Q: The target is a GIY-YIG nuclease family protein from Veillonella: MHYIYLVRCSDDSLYCGWTTDLKRRIDAHNGHIPGGAKYTRGRRPVTLVYAESFHQKQEAQRREYAIKRMTKTKKLRLIKGAK

The starting nanobody, numbered sequentially along the chain, is: QVQLQESGGGLVQAGGSLRLSCAASGSTISDYSMGWYRQAPGKEREFVAGIASGVGAKYADSVKGRFTISRDNAKNTVYLQMNSLKPEDTAVYYCAVNVRPGRIFLGDNPEAYDYWGQGTQVTVSS

Modelled complex:
């Protein structure tokens, strides 16, 4: 499975990423294991607030690109489950 | 279509324990996000606990360390083990499920859930 995800950072900002292992990736962002990101390193702790799963890597990458271009307001609507 | 049926509610003294069950029918729940909410008289429905495949469990701060959400995929059932109950835990408890393909919610937004159970009353006496 391929996942795109949104985390809420300590400064209330949102970070979007892609992974094959959500739990491991969130632990890395929080510094519990190696492999975090520069953006989240200074904004710990981060909390997983939304994800989408895909069977194909290319689908996840396309969706990640789309989400990263969204405004914070649109990302918040996505997190709330509005559709 | 998914039907959810809660059970296991009742009257218990403060400090006691109850285990709530949410049996699902109409679809297998193993891949879905599921949650427990509660509503006390005169209050808005509030998040209690959530569980999602690939992610694990999340809890409201007011219940951390006392409540445990779990899933039994063979029985198509989600549980809420409630320990060290307080009068403030008195509420109708609802289970809910998100069945949207590929969407993973950790249960802190009620708009994220597509189907809700009928509720089971939990009353904690002082």
């Amino acid at each position: 499975m391929h996942y795109i995800y949104l985390v809420r950072c300590s400064d209330d900002s949102l970070y979007c990423g892609w992974t094959t292992d959500l739990k491991r990736r969130i632990d890395a962002h929080n510094g519990h294991i190696p492999g975090g990101a520069k953006y989240t390193r200074g904004r710990r702790p981060v909390t997983l607030v939304y994800a989408e799963s895909f069977h194909q890597k290319q689908e996840a990458q396309r969706r990640e690109y789309a989400i990263k271009r969204m405004t914070k307001t649109k990302k918040l609507r996505l997190i709330k489950g509005a559709k | 279509q998914v039907q959810l049926q809660e059970s296991g509610g009742g009257l218990v003294q403060a400090g006691g324990s109850l285990r709530l069950s949410c049996a699902a029918s109409g679809s297998t729940i193993s891949d879905y996000s599921m949650g427990w909410y509660r509503q006390a008289p005169g209050k808005e429905r509030e998040f209690v606990a959530g569980i999602a495949s690939g992610v694990g469990a999340k809890y409201a701060d007011s219940v951390k360390g006392r409540f445990t959400i779990s899933r039994d995929n063979a029985k198509n059932t989600v549980y809420l083990q409630m320990n060290s109950l307080k009068p403030e835990d008195t509420a109708v408890y609802y289970c809910a499920v998100n069945v949207r393909p590929g969407r993973i919610f950790l249960g802190d937004n009620p708009e994220a859930y597509d189907y809700w159970g009928q509720g089971t009353q939990v009353t904690v006496s002082s």

A: All structures and outcomes here are computed rather than measured, with each change's effect inferred from the predicted interface.

Q: The binder's R100, in CDR3, hydrogen-bonds to the backbone of the target's G81. What does R100G do to complex formation?

A: It is predicted to be disfavoured, and no reliable binding pose emerges. Glycine removes the side chain and loosens the loop, and either could matter.

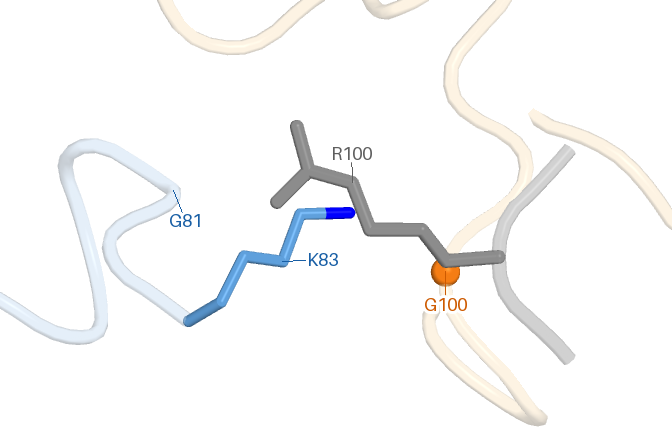
R100G near the target's G81 and K83, with the old side chain gray, the new one orange and target residues blue. Only one of the repeated predictions is pictured each time, with dashes for its possible hydrogen bonds; only those that persist from model to model count as bonds in the text.

Q: In the same loop, A112 grazes the target's K80 and G81. Weaker or stronger with A112F?

A: Weaker, by prediction, with the binder's placement uncertain. There may be no room for a ring here.

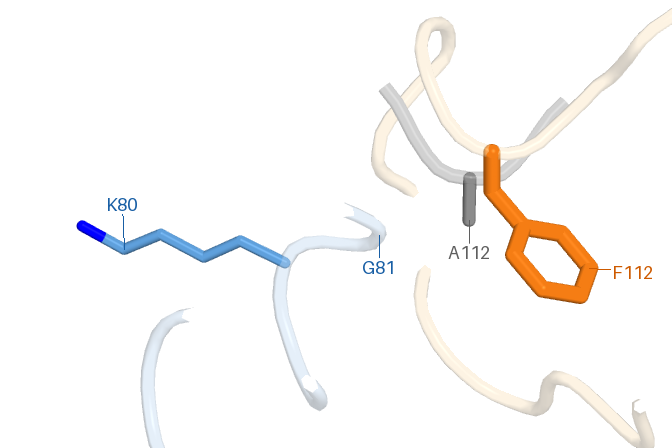
A112F near the target's K80 and G81.

Q: The binder's G102 pairs backbones with the target's S53, and its L106 rests against the target's L48. Does it attach better after G102N/L106Y?

A: No, about as before in the prediction. N102 keeps the pairing and adds a hydrogen bond to that serine's backbone, Y106 still meets L48, and the binder's R103 reaches the backbone of the target's A82. The extra bonds bring no clear benefit, so the starting design remains the incumbent.

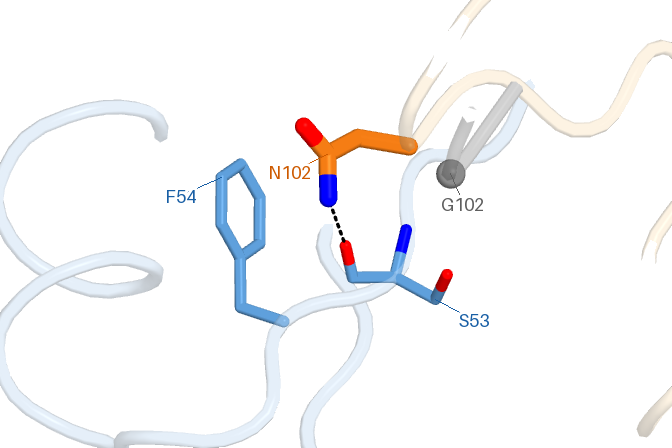
G102N near the target's S53 and F54.

Q: Does G102E, at that same backbone pairing, affect binding?

A: It seems to: predicted binding weakens, and no pose is convincing. Since asparagine fits, glutamate's charge or extra length may be the trouble.

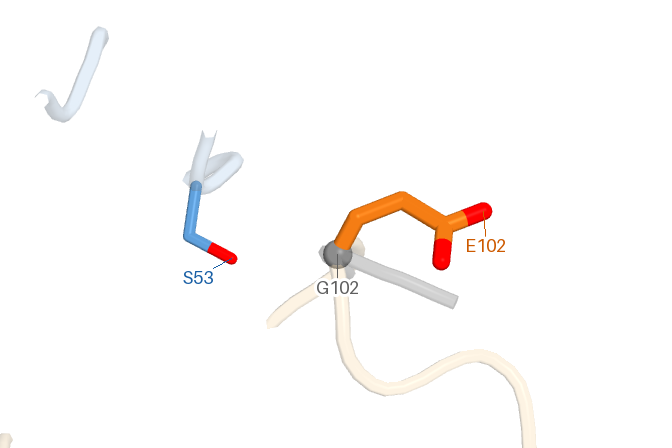
G102E near the target's S53.

Q: Is R100L, replacing the arginine that bonds to the target's G81, a neutral change?

A: No, it is predicted to be detrimental, leaving the complex ill-defined. Leucine offers bulk but no hydrogen-bonding group, so with the glycine result this suggests arginine's long, polar reach matters.

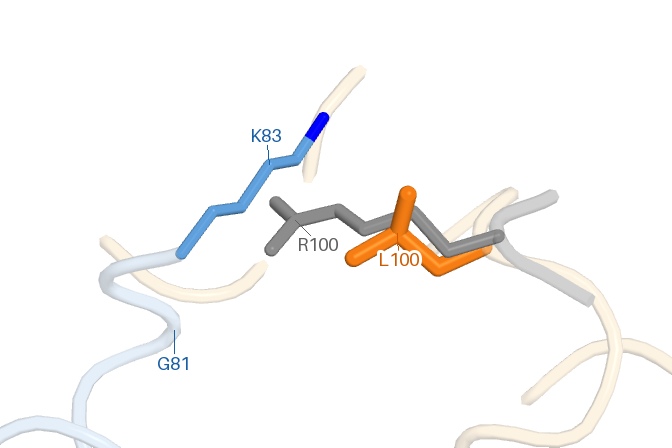
R100L near the target's G81 and K83.

Q: Besides G102's backbone pairing, the binder's F105 lies against the target's Y50 and G81, and its E111 brushes K80 and G81. How does G102Y/F105L/E111Y compare with the incumbent?

A: It is expected to bind more weakly. With three changes and no trustworthy pose, the blame cannot be assigned.

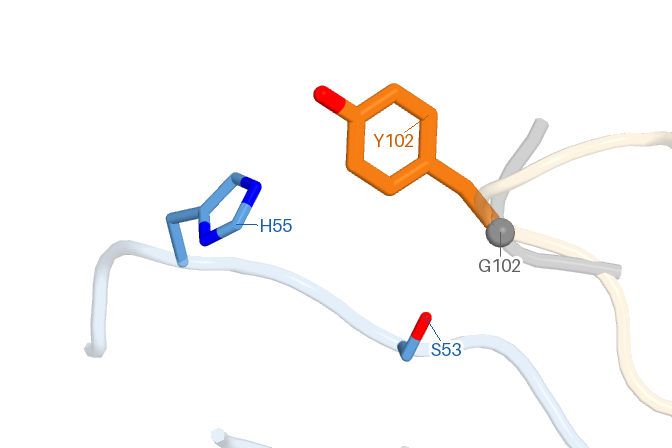
G102Y near the target's S53 and H55.

Q: The binder's I104 touches the target's Y3 and A51 and pairs backbones with A51. On either side, G102 and L106 meet the target's S53 and L48. What does G102N/I104Y/L106Y do to complex formation?

A: It is predicted to be favoured, and this mutant becomes the incumbent. Y104 keeps the pairing, spreads along the target's A51, E52 and S53, and hydrogen-bonds to that serine, which N102 also lies against. Y106 covers L48 through A51 and pairs backbones with V49. The binder's V55 and F105 pick up the target's L22 and I79 respectively, while R103 stops leaning on Y50.

Since G102N/L106Y alone was neutral, I104Y makes the difference in this combination, probably by helping CDR3 settle along the target's strand.

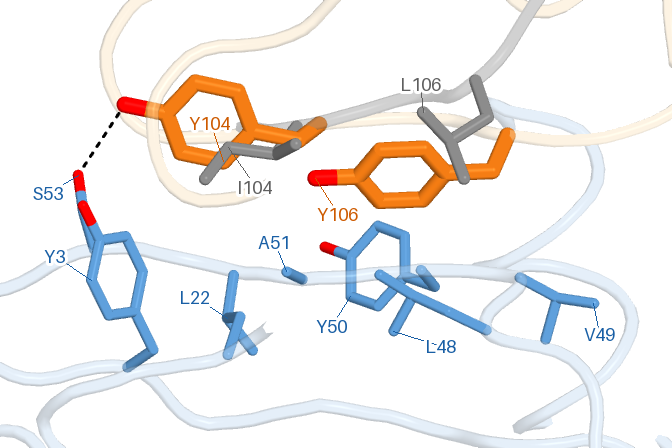
I104Y and L106Y near the target's Y3, L22, L48 to A51 and S53.

Q: The binder's F105 now contacts the target's Y50, I79 and G81. Weaker or stronger with F105T?

A: Much weaker, as modelled, with no dependable pose. In this design the ring apparently bridges the target's strand and the end of its C-terminal helix, a gap threonine may be too short to span.

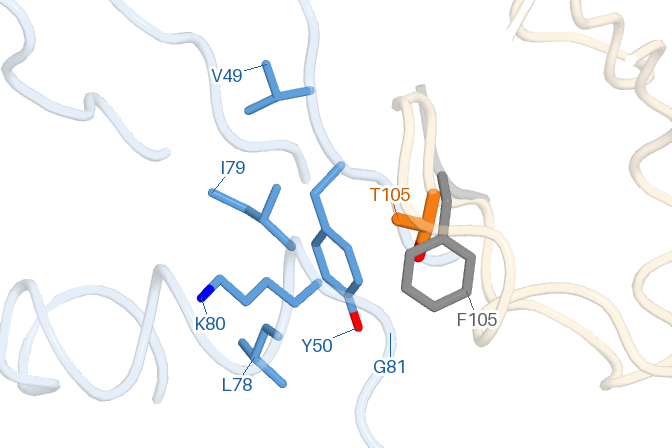
F105T near the target's V49, Y50 and L78 to G81.

Q: N102G/Y104L/F105I replaces that ring and both binder residues that hydrogen-bond to the target's S53. Does the binder attach better?

A: No, it is predicted to attach far less well, and its position is unresolved. Two rings and two polar groups vanish together, so their effects cannot be separated.

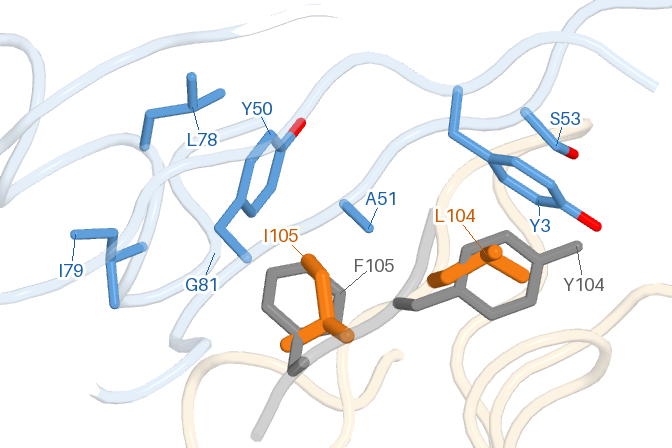
Y104L and F105I near the target's Y3, Y50, A51, S53, L78, I79 and G81.

Q: The binder's Y104 lies along the target's A51 to S53 and hydrogen-bonds to the serine. Does Y104F affect binding?

A: It seems to: computed binding weakens. Phenylalanine keeps the backbone pairing and touches A51 and S53, but loses the bond to S53 and the contact with E52. Only a hydroxyl differs, so that group probably helps anchor the ring.

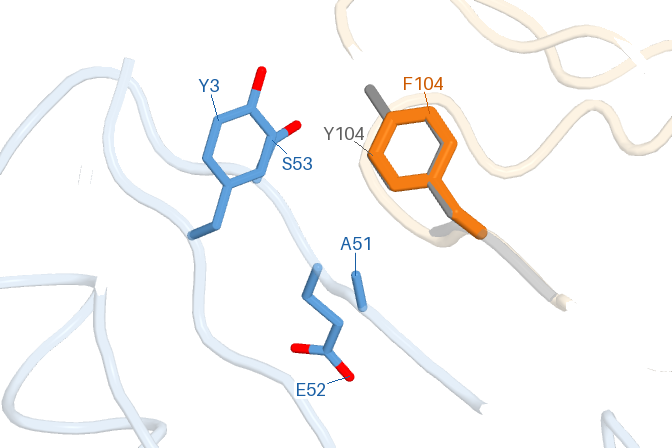
Y104F near the target's Y3, A51, E52 and S53.

Q: In CDR2, K58 only skims the target's T47 and L48. Is K58Q neutral?

A: No, it is predicted to be beneficial and is carried forward. Q58 still skims L48, while the binder's N102 shifts a hydrogen bond from the backbone of the target's S53 to its side chain. These contacts hardly explain the gain, though shedding a positive charge near a basic target may help.

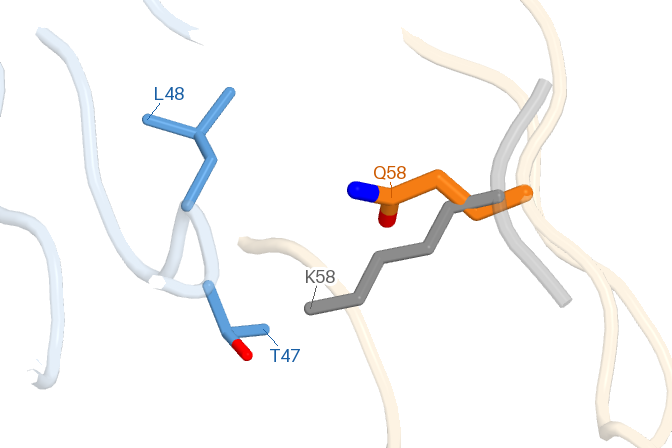
K58Q near the target's T47 and L48.

Q: How does F105M, replacing the ring against the target's Y50, I79 and G81, compare with the incumbent?

A: It is expected to bind more weakly. Methionine retains only Y50. The binder's N102 loses its bond to the side chain of the target's S53, and R103 trades a hydrogen bond to Y50 for a salt bridge with E52, close to the like-charged R63. A flexible chain seems a poor substitute for the ring in this setting.

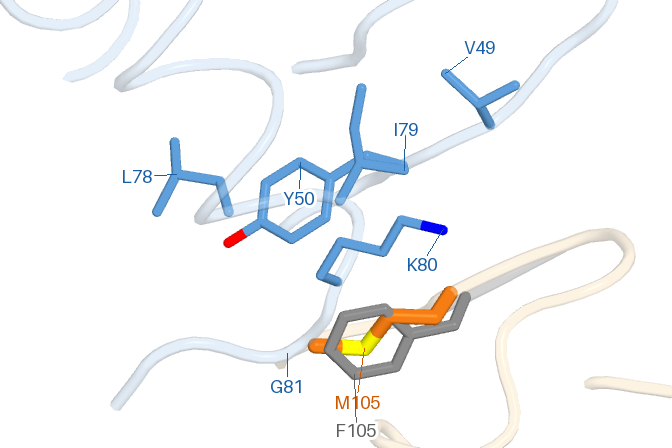
F105M near the target's V49, Y50 and L78 to G81.

Q: The binder's own S53, in CDR2, makes glancing contact with the target's Y3 and L22. What does S53R do to complex formation?

A: It is predicted to be favoured, giving a new incumbent. R53 lies against Y3 and hydrogen-bonds to it, apparently reaching a foothold that serine was too short to use. It also adds a positive charge, so overall charge alone is a poor guide.

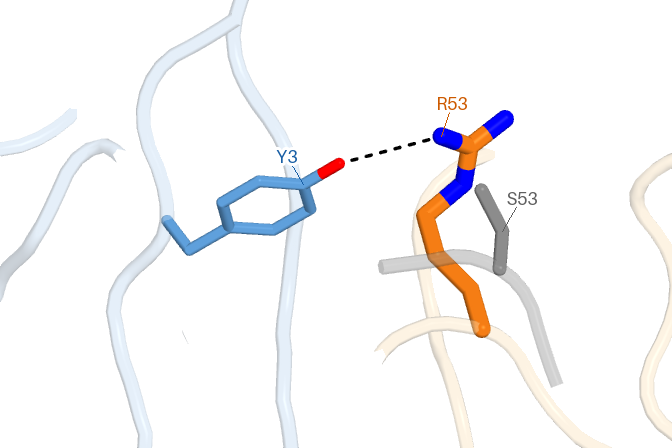
The binder's S53R near the target's Y3.

Q: In CDR3, V99 has no lasting contact with the target, while F105 still meets the target's Y50, I79 and G81. Weaker or stronger with V99T/F105T?

A: Much stronger, by prediction, and both changes are kept. T99 makes no lasting contact either, and T105 merely grazes the target's V49. Elsewhere, the binder's E111 settles against K80, and R103 forms a salt bridge with E52, near R63.

F105T was very damaging earlier, but V99T, K58Q and S53R now accompany it. The loop may sit differently in this company, although the contacts do not show which change allows that.

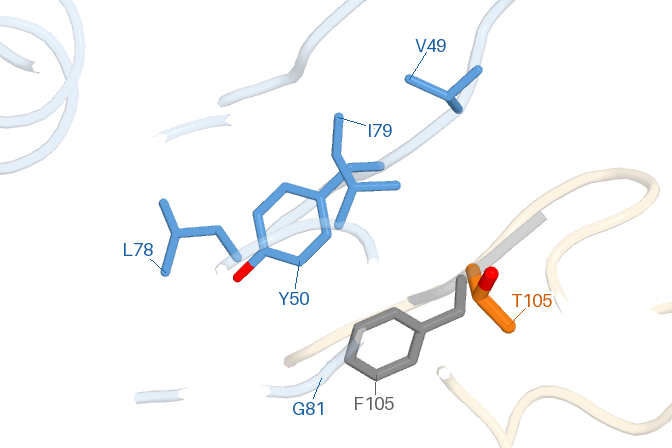
F105T near the target's V49, Y50, L78, I79 and G81.

Q: T105 has just that light touch on the target's V49. Does the binder attach better after T105A?

A: No, it is predicted to attach far less well. Alanine grazes V49 too, so the contacts offer no explanation. Threonine's branching or hydroxyl may help hold the loop's shape.

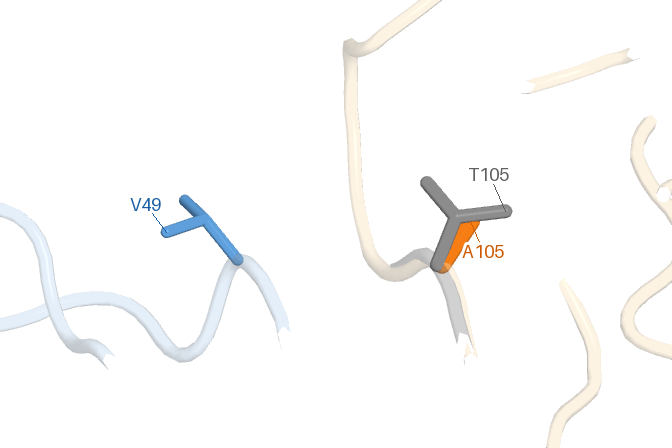
T105A near the target's V49.

Q: The binder's R100 now lies against the target's G81 as well as bonding to its backbone. Does R100S affect binding?

A: It seems to: modelled binding weakens greatly. Serine makes no persistent contact, and in CDR2, R53 loses the target's Y3 and V55 loses K23. A short polar group evidently cannot replace arginine, whose reach may steady the whole binder.

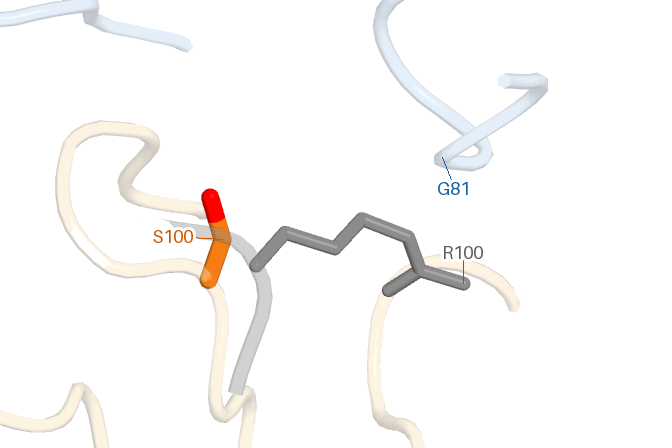
R100S near the target's G81.

Q: The binder's A112 now sits lightly beside the target's I79 and K80. Is A112Y neutral?

A: No, it is predicted to be highly detrimental, with no credible pose. As with phenylalanine, crowding is a plausible cause.

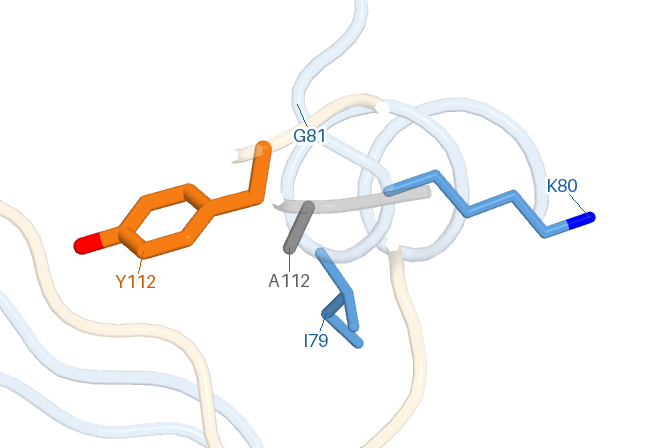
A112Y near the target's I79, K80 and G81.

Q: The binder's Y106 covers the target's L48 through A51. How does Y106L compare with the incumbent?

A: It is expected to bind far more weakly. Leucine keeps L48 and V49 and pairs backbones with V49, but gives up Y50 and A51. The binder's Q58 and T105 gain hydrogen bonds to the backbones of L48 and I79 respectively, yet R53 loses Y3 and V55 loses K23. Although tyrosine brought no clear gain at first, its broad ring now seems to keep both loops seated.

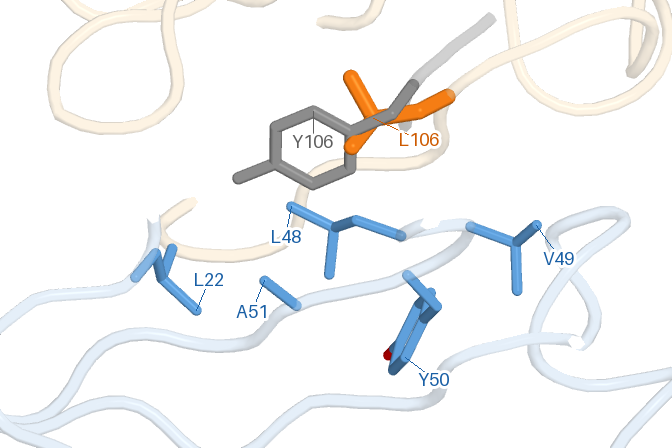
Y106L near the target's L22 and L48 to A51.

Q: The binder's R53 touches the target's M1 and Y3 and hydrogen-bonds to Y3. What does R53Y do to complex formation?

A: It is predicted to be strongly disfavoured. Tyrosine keeps both interactions with Y3 but not the contact with M1. That small loss hardly explains the drop; arginine's charge or flexibility may also count.

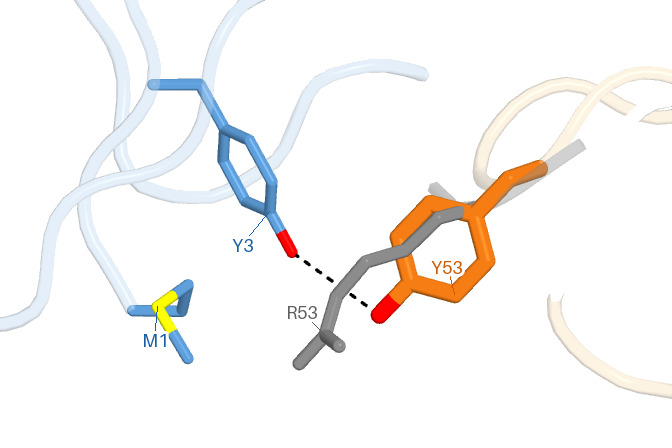
R53Y near the target's M1 and Y3.

Q: Which design is best overall?

A: The one carrying S53R/K58Q/V99T/G102N/I104Y/F105T/L106Y. It has a confidently modelled interface and is predicted to bind far better than the start: QVQLQESGGGLVQAGGSLRLSCAASGSTISDYSMGWYRQAPGKEREFVAGIARGVGAQYADSVKGRFTISRDNAKNTVYLQMNSLKPEDTAVYYCAVNTRPNRYTYGDNPEAYDYWGQGTQVTVSS

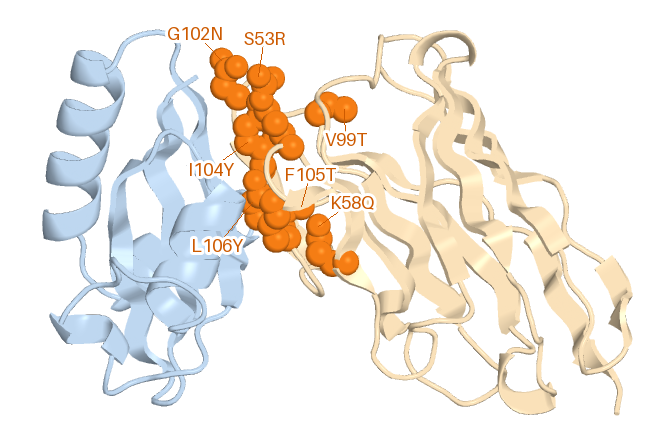
The whole final complex, with the target pale blue, the binder pale orange and side chains that differ from the start as orange spheres.

Q: What does this target want from a binder?

A: The predictions favour a CDR3 laid along the target's strand from L48 to S53, with backbone pairing from binder positions 102 and 104. They favour tyrosine at 104 for its ring and hydroxyl, tyrosine at 106 for broad coverage, and a small neutral residue such as asparagine at 102. Between them, R103 pairs with the target's E52.

Around the end of the target's C-terminal helix, they favour the binder's R100 reaching G81, with N109 bonding to I79's backbone and E111 pairing with K80, though neither of those two was varied alone. In CDR2, they favour arginine at 53 against the target's M1 and Y3, and glutamine over lysine at 58, while V55 rests on the target's L22, K23 and L48.

They disfavour rings at binder position 112, glutamate at 102, shorter residues at 100 and tyrosine at 53. Position 105 depends on its surroundings: phenylalanine is preferred in the earlier designs, and threonine is favoured only alongside T99, R53 and Q58, where even trimming it to alanine is predicted to be very costly.